# A minibinder for a bacterial response regulator, swap by swap

A phenylalanine on one of the target's helices lies where two helices of a 70-residue minibinder come together. The target is a bacterial response regulator with a CheY-like receiver domain and a winged-helix DNA-binding domain. All structures and effects on binding described here are computed predictions, not laboratory measurements.

Target sequence: MKSLVLNMQFERIDPAKILLVEDDPNDVELIKLALENHKVVNQIDVVTDGEQALNYLHELSSSGLPARDLPRLTLLDLKLPKIDGITVLERIRNEPRTRDLIVVVMTSSSENQDLKACYQLGVNSYVVKPLGFNQFMDVSRQVGCYWMMLNQVAQTM

Starting binder sequence: SDEEFEAIVEFLKNFLTEEEIELAIRDAQEFAKKKGVGDDEEGRRKFLYKLGFVALLFIILDALERAQNQ

Computed backbone of the complex, before any changes:
Amino acid sequence: MKSLVLNMQFERIDPAKILLVEDDPNDVELIKLALENHKVVNQIDVVTDGEQALNYLHELSSSGLPARDLPRLTLLDLKLPKIDGITVLERIRNEPRTRDLIVVVMTSSSENQDLKACYQLGVNSYVVKPLGFNQFMDVSRQVGCYWMMLNQVAQTM
Amino acid sequence: SDEEFEAIVEFLKNFLTEEEIELAIRDAQEFAKKKGVGDDEEGRRKFLYKLGFVALLFIILDALERAQNQ
């Protein structure tokens, strides 16, 4: 029993894979710096356009990978070369293996139609860059309150 | 401004440990220095946006860790 308990504790600290879909090299650099300094993250997969993103998702959908090896978080820009980010989000939500992935849109788009389309596709958070103080507070509360509530509901099932 | 910085830090204490706040400040400072962000009003505003952005990423990662542990 002691070894089993130790194994459970070790597995609960397991690092997470993050998918970053972003073409701006300055944003990629900042995000990687921040994520690499956090104890949860062990792998950051970066794709820099919508075509690469769709290829990545196709490989995930056709793989035999267990759910824990799928990205725990996807950071998605909407303004991408080749194929836009809304199309990428549609692919995520339409495939059974990926439809429940956590997606945070981080984009310069403040257009209401983009915001509405993303929420209709079940985006978890929508962040407009550059991140002003009021938006920062709102999104921080959303993550802290609502994401925790979703976990509580899943546990009681 | 200095008031905005202090407001951001005070807000972050609700979500992050002091160690995480210090790390976010350091990351934003290193990034600003590397990119040559000036000491003028625009440069300070850019720094505060980067600090908020890094801190939000930490808040998201902490939320994901809590979901894994529950």

That phenylalanine is target F136. At the start, binder helix 1 lies along target F133 to G144, and helix 2 faces target N26 to N37. Helix 3 runs between these stretches, across a largely hydrophobic surface. Each design below is built on the running best and compared with it.

## G52R and F53M

What happens to binding when the binder carries G52R and F53M? It is predicted to improve greatly, and both swaps carry forward.

In helix 3, G52 only grazes target L131 and F136. Arginine lies against both, adds target G132 and F133, and hydrogen-bonds to the L131 backbone. Next door, M53 keeps target L30 and M106 and trades I31 for L131. Filling the space beside the glycine plausibly helps, though either swap could contribute.

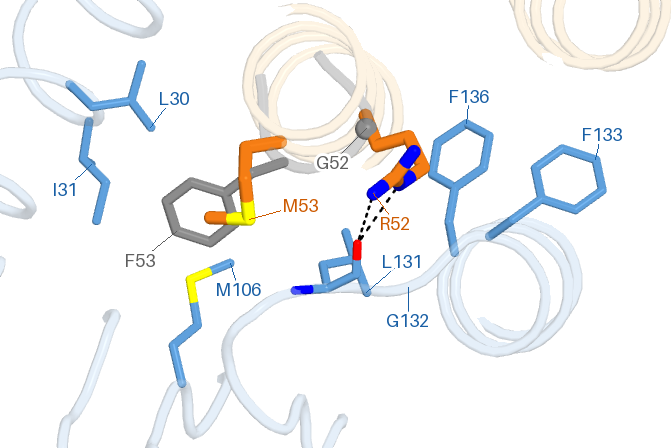
G52R and F53M near target L30, M106, L131 and F136, with old side chains gray, new ones orange and target residues blue. Dashes in these pictures mark polar contacts in a single prediction; the discussion ignores those that don't recur across predictions.

## F11V and L64V

True or false: the design with F11V and L64V binds less tightly than the running best? True, it is predicted to bind far less tightly, so neither swap stays.

In helix 1, F11 spans target F136, M137, S140 and R141, while valine reaches only the first two. Binder F15 also loses target S140 and R141. In helix 3, V64 keeps target I102 but exchanges L73 for R72. The shorter side chains probably leave the surface less well covered.

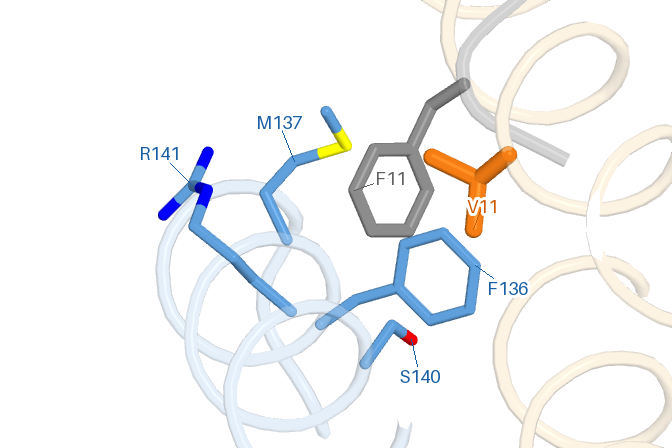
F11V beside target F136, M137, S140 and R141.

## F15M and L23F

Is the design with F15M and L23F better, worse or tied? The prediction is a tie, and the running best stands.

F15 in helix 1 rests on target S140, R141 and G144, whereas methionine only skims S140 and G144. Position 23 in helix 2 meets target N37 with either side chain. The contact lost at 15 appears affordable, unless the new ring at 23 compensates.

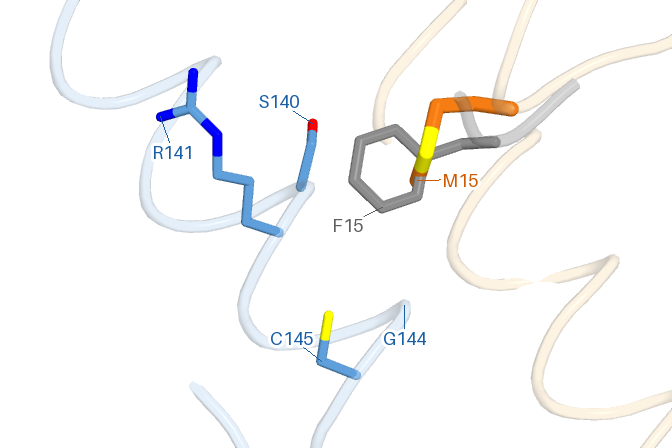
F15M beside target S140, R141 and G144.

## E22Q and K50P

Would the binder bind better or worse after E22Q and K50P? Neither, as predicted binding is similar, and the swaps are set aside.

Position 22 in helix 2 has no lasting contact with the target before or after. In helix 3, proline touches target L30 just as K50 does, suggesting that the charge is dispensable. Proline often disrupts helices, but seems tolerated here.

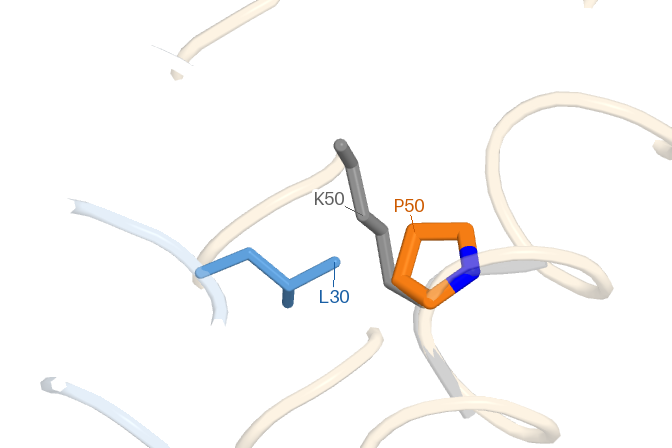
K50P beside target L30.

## E10D and E65N

Are E10D and E65N likely to strengthen binding? No, they are predicted to be neutral, and neither is kept.

Neither acid at position 10 in helix 1 steadily engages the target. In helix 3, N65 gives up a salt bridge to target K39 and rests against V40. Salt bridges near solvent often contribute little, which may explain the even trade.

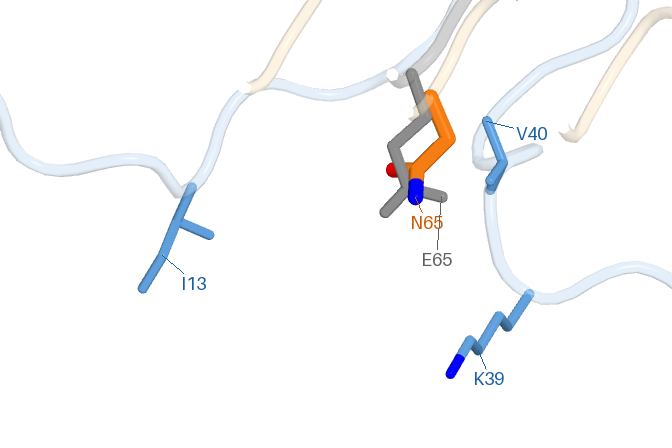
E65N near target I13, K39 and V40.

## F11D and E20R

What happens to binding with F11D and E20R? It is expected to deteriorate, so the running best is unchanged.

D11 touches only target F133, abandoning the ring's patch from F136 to R141, and binder E4, A7 and I8 all lose target F133. In helix 2, R20 turns a faint contact with target H38 into a hydrogen bond. That bond apparently cannot offset putting a small, charged group into a hydrophobic contact.

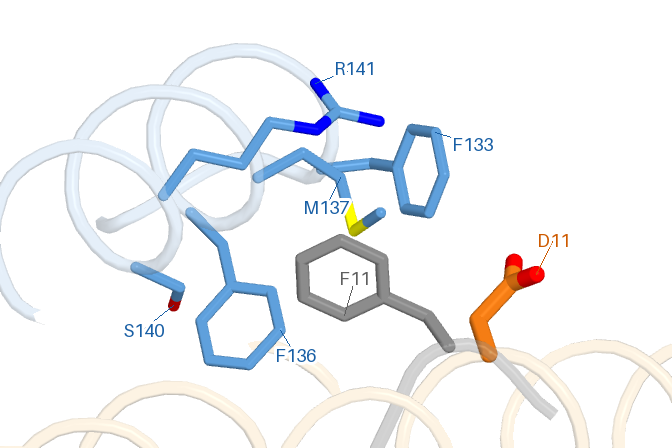
F11D near target F133, F136, M137, S140 and R141.

## L57N and F58S

True or false: L57N and F58S make the binder hold the target less tightly? True, by a large predicted margin, and both are dropped.

In the middle of helix 3, L57 contacts target I31 and L75, and F58 contacts target A34 and H38. The new design cannot be placed reliably on the target, so its contacts are unknown. Two smaller, polar side chains probably strip away much of the interface's hydrophobic center.

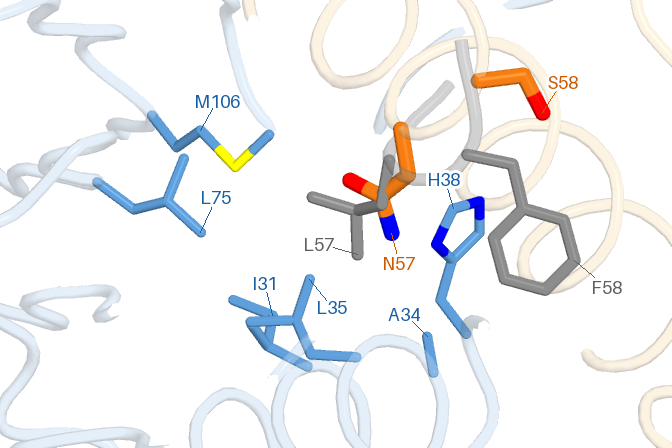
L57N and F58S, overlaid on the earlier design's pose, near target I31, A34, H38 and L75.

## K50A and L61A

Does the design with K50A and L61A rank better, worse or level? It ranks better in the prediction and becomes the running best.

Both swaps are in helix 3. A50 retains target L30, while A61 keeps target H38 but loses the leucine's contacts with L35 and V41. Elsewhere, binder Y49 gains target L30 and binder A63 gains target W147. The contacts do not readily explain the improvement; small, helix-favoring alanines may let the helix settle more comfortably.

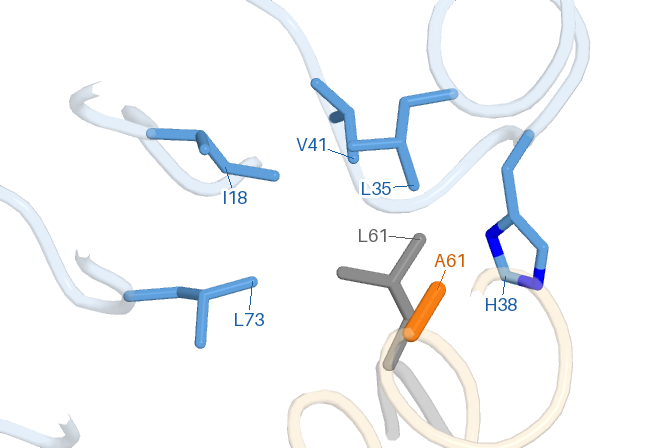
L61A near target L35, H38 and V41.

## L57F and E65I

Would binding be better or worse after L57F and E65I? Worse, according to the prediction, so neither carries forward.

L57 now sits among target I31, A34 and L35. Phenylalanine leaves A34 and reaches target L75 and M106, while binder R52 loses its packing against target L131. Position 65 touches target V40 either way. The ring may be too bulky for this spot, though a cost from isoleucine cannot be excluded.

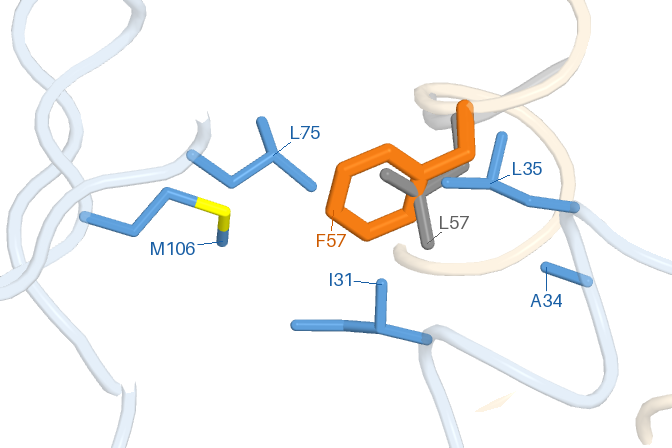
L57F among target I31, A34, L35, L75 and M106.

## F31T and I59L

Are F31T and I59L likely to tighten binding? No, they are predicted to weaken it, and both are discarded.

F31 in helix 2 covers target E29 and L30. Threonine keeps only L30, and binder K35 loses its salt bridge to target E29. In helix 3, L59 holds target S140 but loses the isoleucine's contact with V143. Both swaps thin the packing, so either could be responsible.

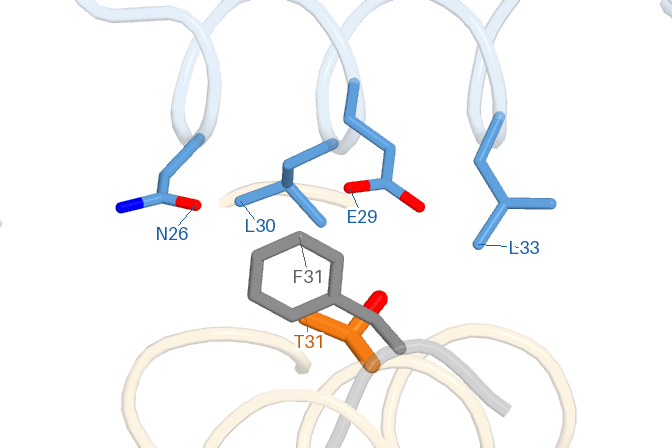
F31T near target N26, E29, L30 and L33.

## E4Q and F58L

How does binding respond to E4Q and F58L? It is expected to stay level, and the running best remains.

In helix 1, Q4 lets go of target F133. L58 only brushes target A34 and H38, where the ring sits firmly. A ring at 58 therefore seems optional, at least when the replacement is hydrophobic.

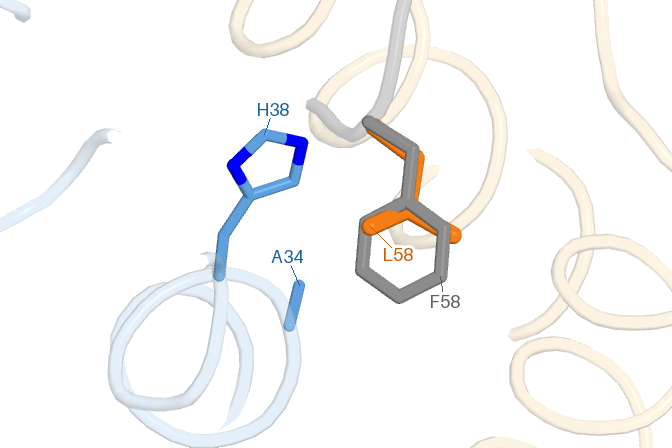
F58L beside target A34 and H38.

## V54I and A61N

True or false: the design with V54I and A61N binds less tightly than the running best? False; modelled binding is roughly equal, and the swaps are not adopted.

In helix 3, I54 adds target L30 to the valine's contact with A34. Where A61 touches only target H38, asparagine also reaches L35 and hydrogen-bonds to H38 and R72. Polar groups must shed water to form such bonds, which may cancel the benefit.

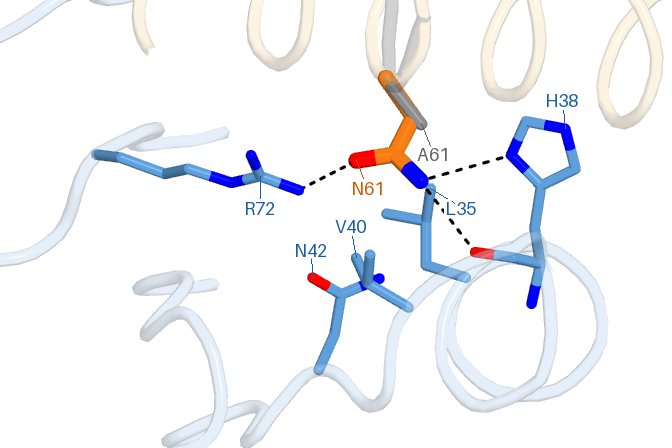
A61N near target L35, H38 and R72.

## D27L and E30F

Do D27L and E30F leave the design better, worse or tied? Better, as computed, and both join the running best.

In helix 2, binder D27 touches target L33 and hydrogen-bonds to N37; leucine gives up the bond and packs against both. F30 settles onto target L33, which the glutamate hardly reaches, and binder F31 gains that contact too. Surrounding a target leucine with nonpolar side chains instead of acids is the likely advantage.

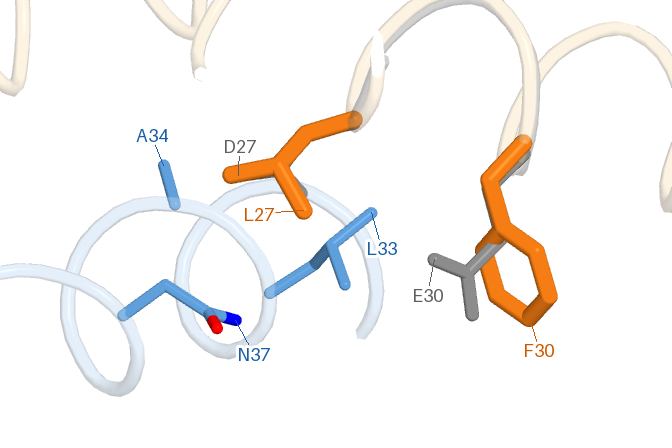
D27L and E30F beside target L33, A34 and N37.

## F30Q and R52M

Would the binder do better or worse with F30Q and R52M? Neither, since binding is expected to be similar, so F30 and R52 stay.

Q30 makes only glancing contact with target L33. M52 loses the hydrogen bond to the target L131 backbone but still covers L131, G132, F133 and F136. This suggests that reach matters more than charge at 52, and that the ring at 30 is not essential.

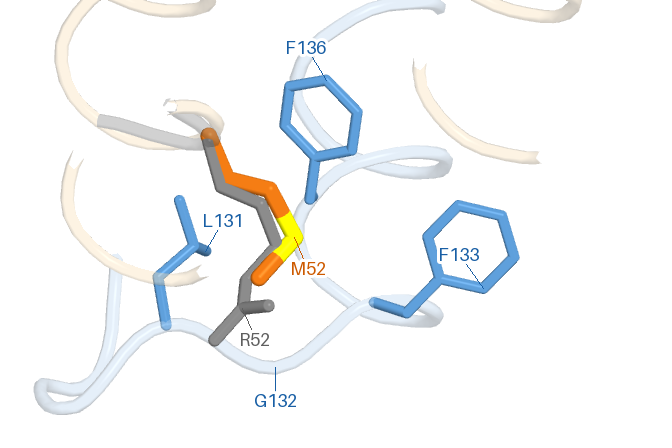
R52M beside target L131, G132, F133 and F136.

## L27M and Y49N

Are L27M and Y49N likely to strengthen binding? No, modelled binding weakens, and neither is retained.

M27 keeps the leucine's contacts with target L33 and N37 and adds A34. In helix 3, Y49 bridges target L30, P130 and L131, whereas asparagine scarcely reaches the last two. Binder L56 also loses target F136. The missing tyrosine ring is the likelier cause, although the swaps are not tested separately.

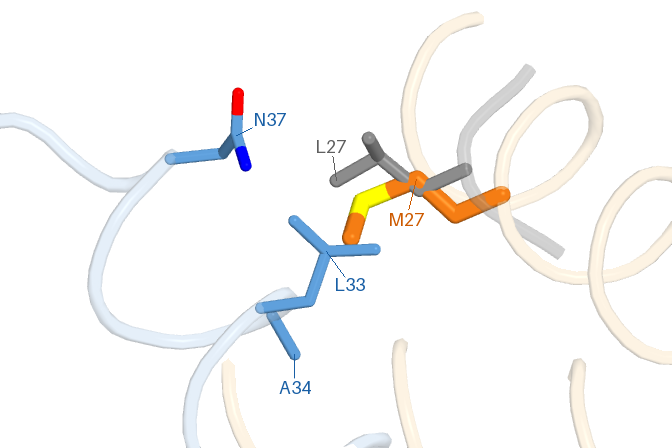
L27M beside target L33, A34 and N37.

## R52D and L56P

What becomes of binding with R52D and L56P? It is predicted to deteriorate sharply, and the running best holds.

D52 loses the arginine's hydrogen bond and its reach to target F133 and F136, merely grazing L131 and G132. One turn along helix 3, P56 keeps target F136 but loses the leucine's contacts with L131 and V139. A short acid suits this nonpolar patch poorly, and a mid-helix proline may also distort the binder.

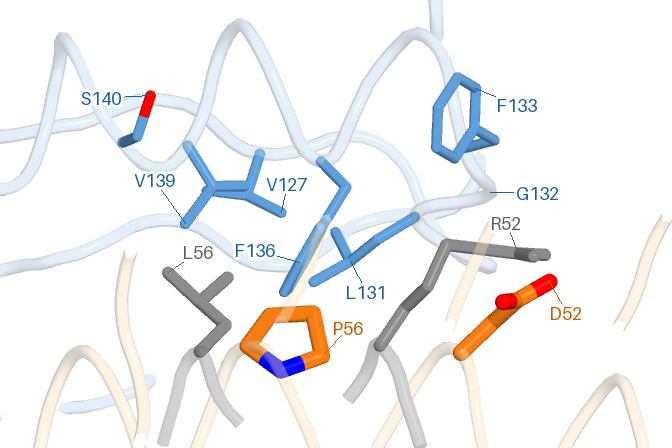
R52D and L56P near target L131, G132, F133, F136 and V139.

## I8F and L27A

True or false: I8F and L27A loosen binding? True in the prediction, so both are left behind.

In helix 1, F8 meets target F133 and F136 as isoleucine does, but binder E4 and A7 lose target F133. A27 keeps target L33 and gives up N37, which binder L23 picks up. The ring may nudge helix 1 away, or alanine may cover too little surface.

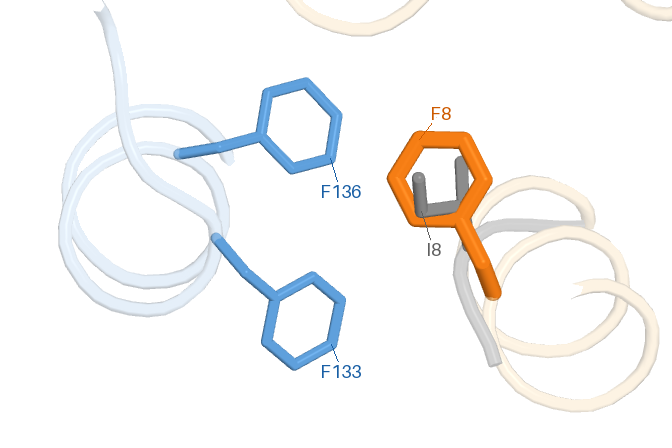
I8F beside target F133 and F136.

## E65Q and R66I

Is the design with E65Q and R66I better, worse or even? It is predicted to be about even, and the running best is unchanged.

Near the end of helix 3, Q65 trades the salt bridge with target K39 for hydrogen bonds to the backbone of target R12 and D14. I66 loses the arginine's contact with target M148 and only skims W147 and N151. Gains and losses at this edge appear to balance.

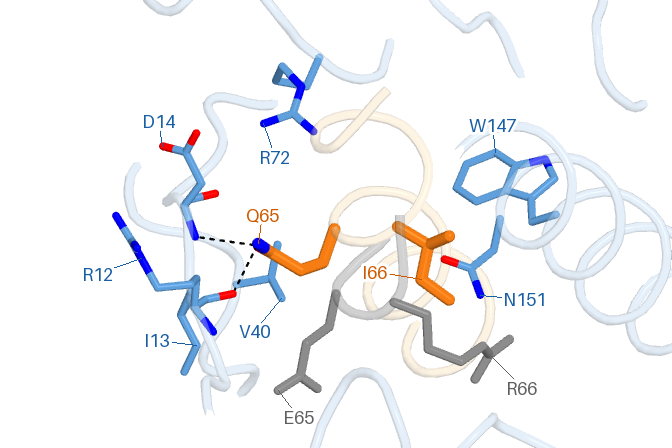
E65Q and R66I near target R12, D14, V40, W147 and N151.

## The overall best design

The best design carries G52R, F53M, K50A, L61A, D27L and E30F, and is predicted to bind far better than the start.

Its sequence: SDEEFEAIVEFLKNFLTEEEIELAIRLAQFFAKKKGVGDDEEGRRKFLYALRMVALLFIIADALERAQNQ

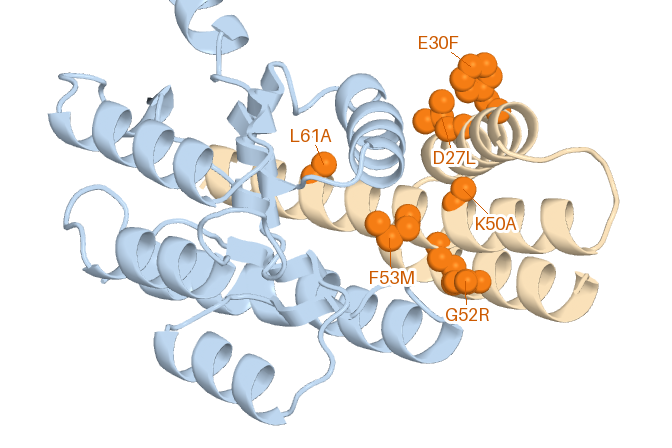
The final complex, with the target pale blue, the binder pale orange and side chains that differ from the start as orange spheres.

## What this target wants from a binder

The predictions favor well-fitted hydrophobic coverage, though paired swaps make each position's role an inference. Around target L131 to R141, they favor an aromatic ring at binder 11, a long side chain such as arginine or methionine at 52, and the retention of Y49 and L56. Against target I31, A34 and L35, designs with leucine at binder 57 outrank those with asparagine or phenylalanine. Along target E29 to N37, the predictions favor leucine at binder 27 and phenylalanine at 31.

Small side chains suffice at binder 50 and 61, and positions 15, 30, 58, 65 and 66 tolerate some change. Extra hydrogen bonds do not reliably improve predicted binding. The predictions disfavor small replacements for the rings at binder 11, 31 and 49, acids facing the hydrophobic patches, polar residues at both 57 and 58, and proline at 56. Added bulk at 8 or 57 may also cost more than it gains.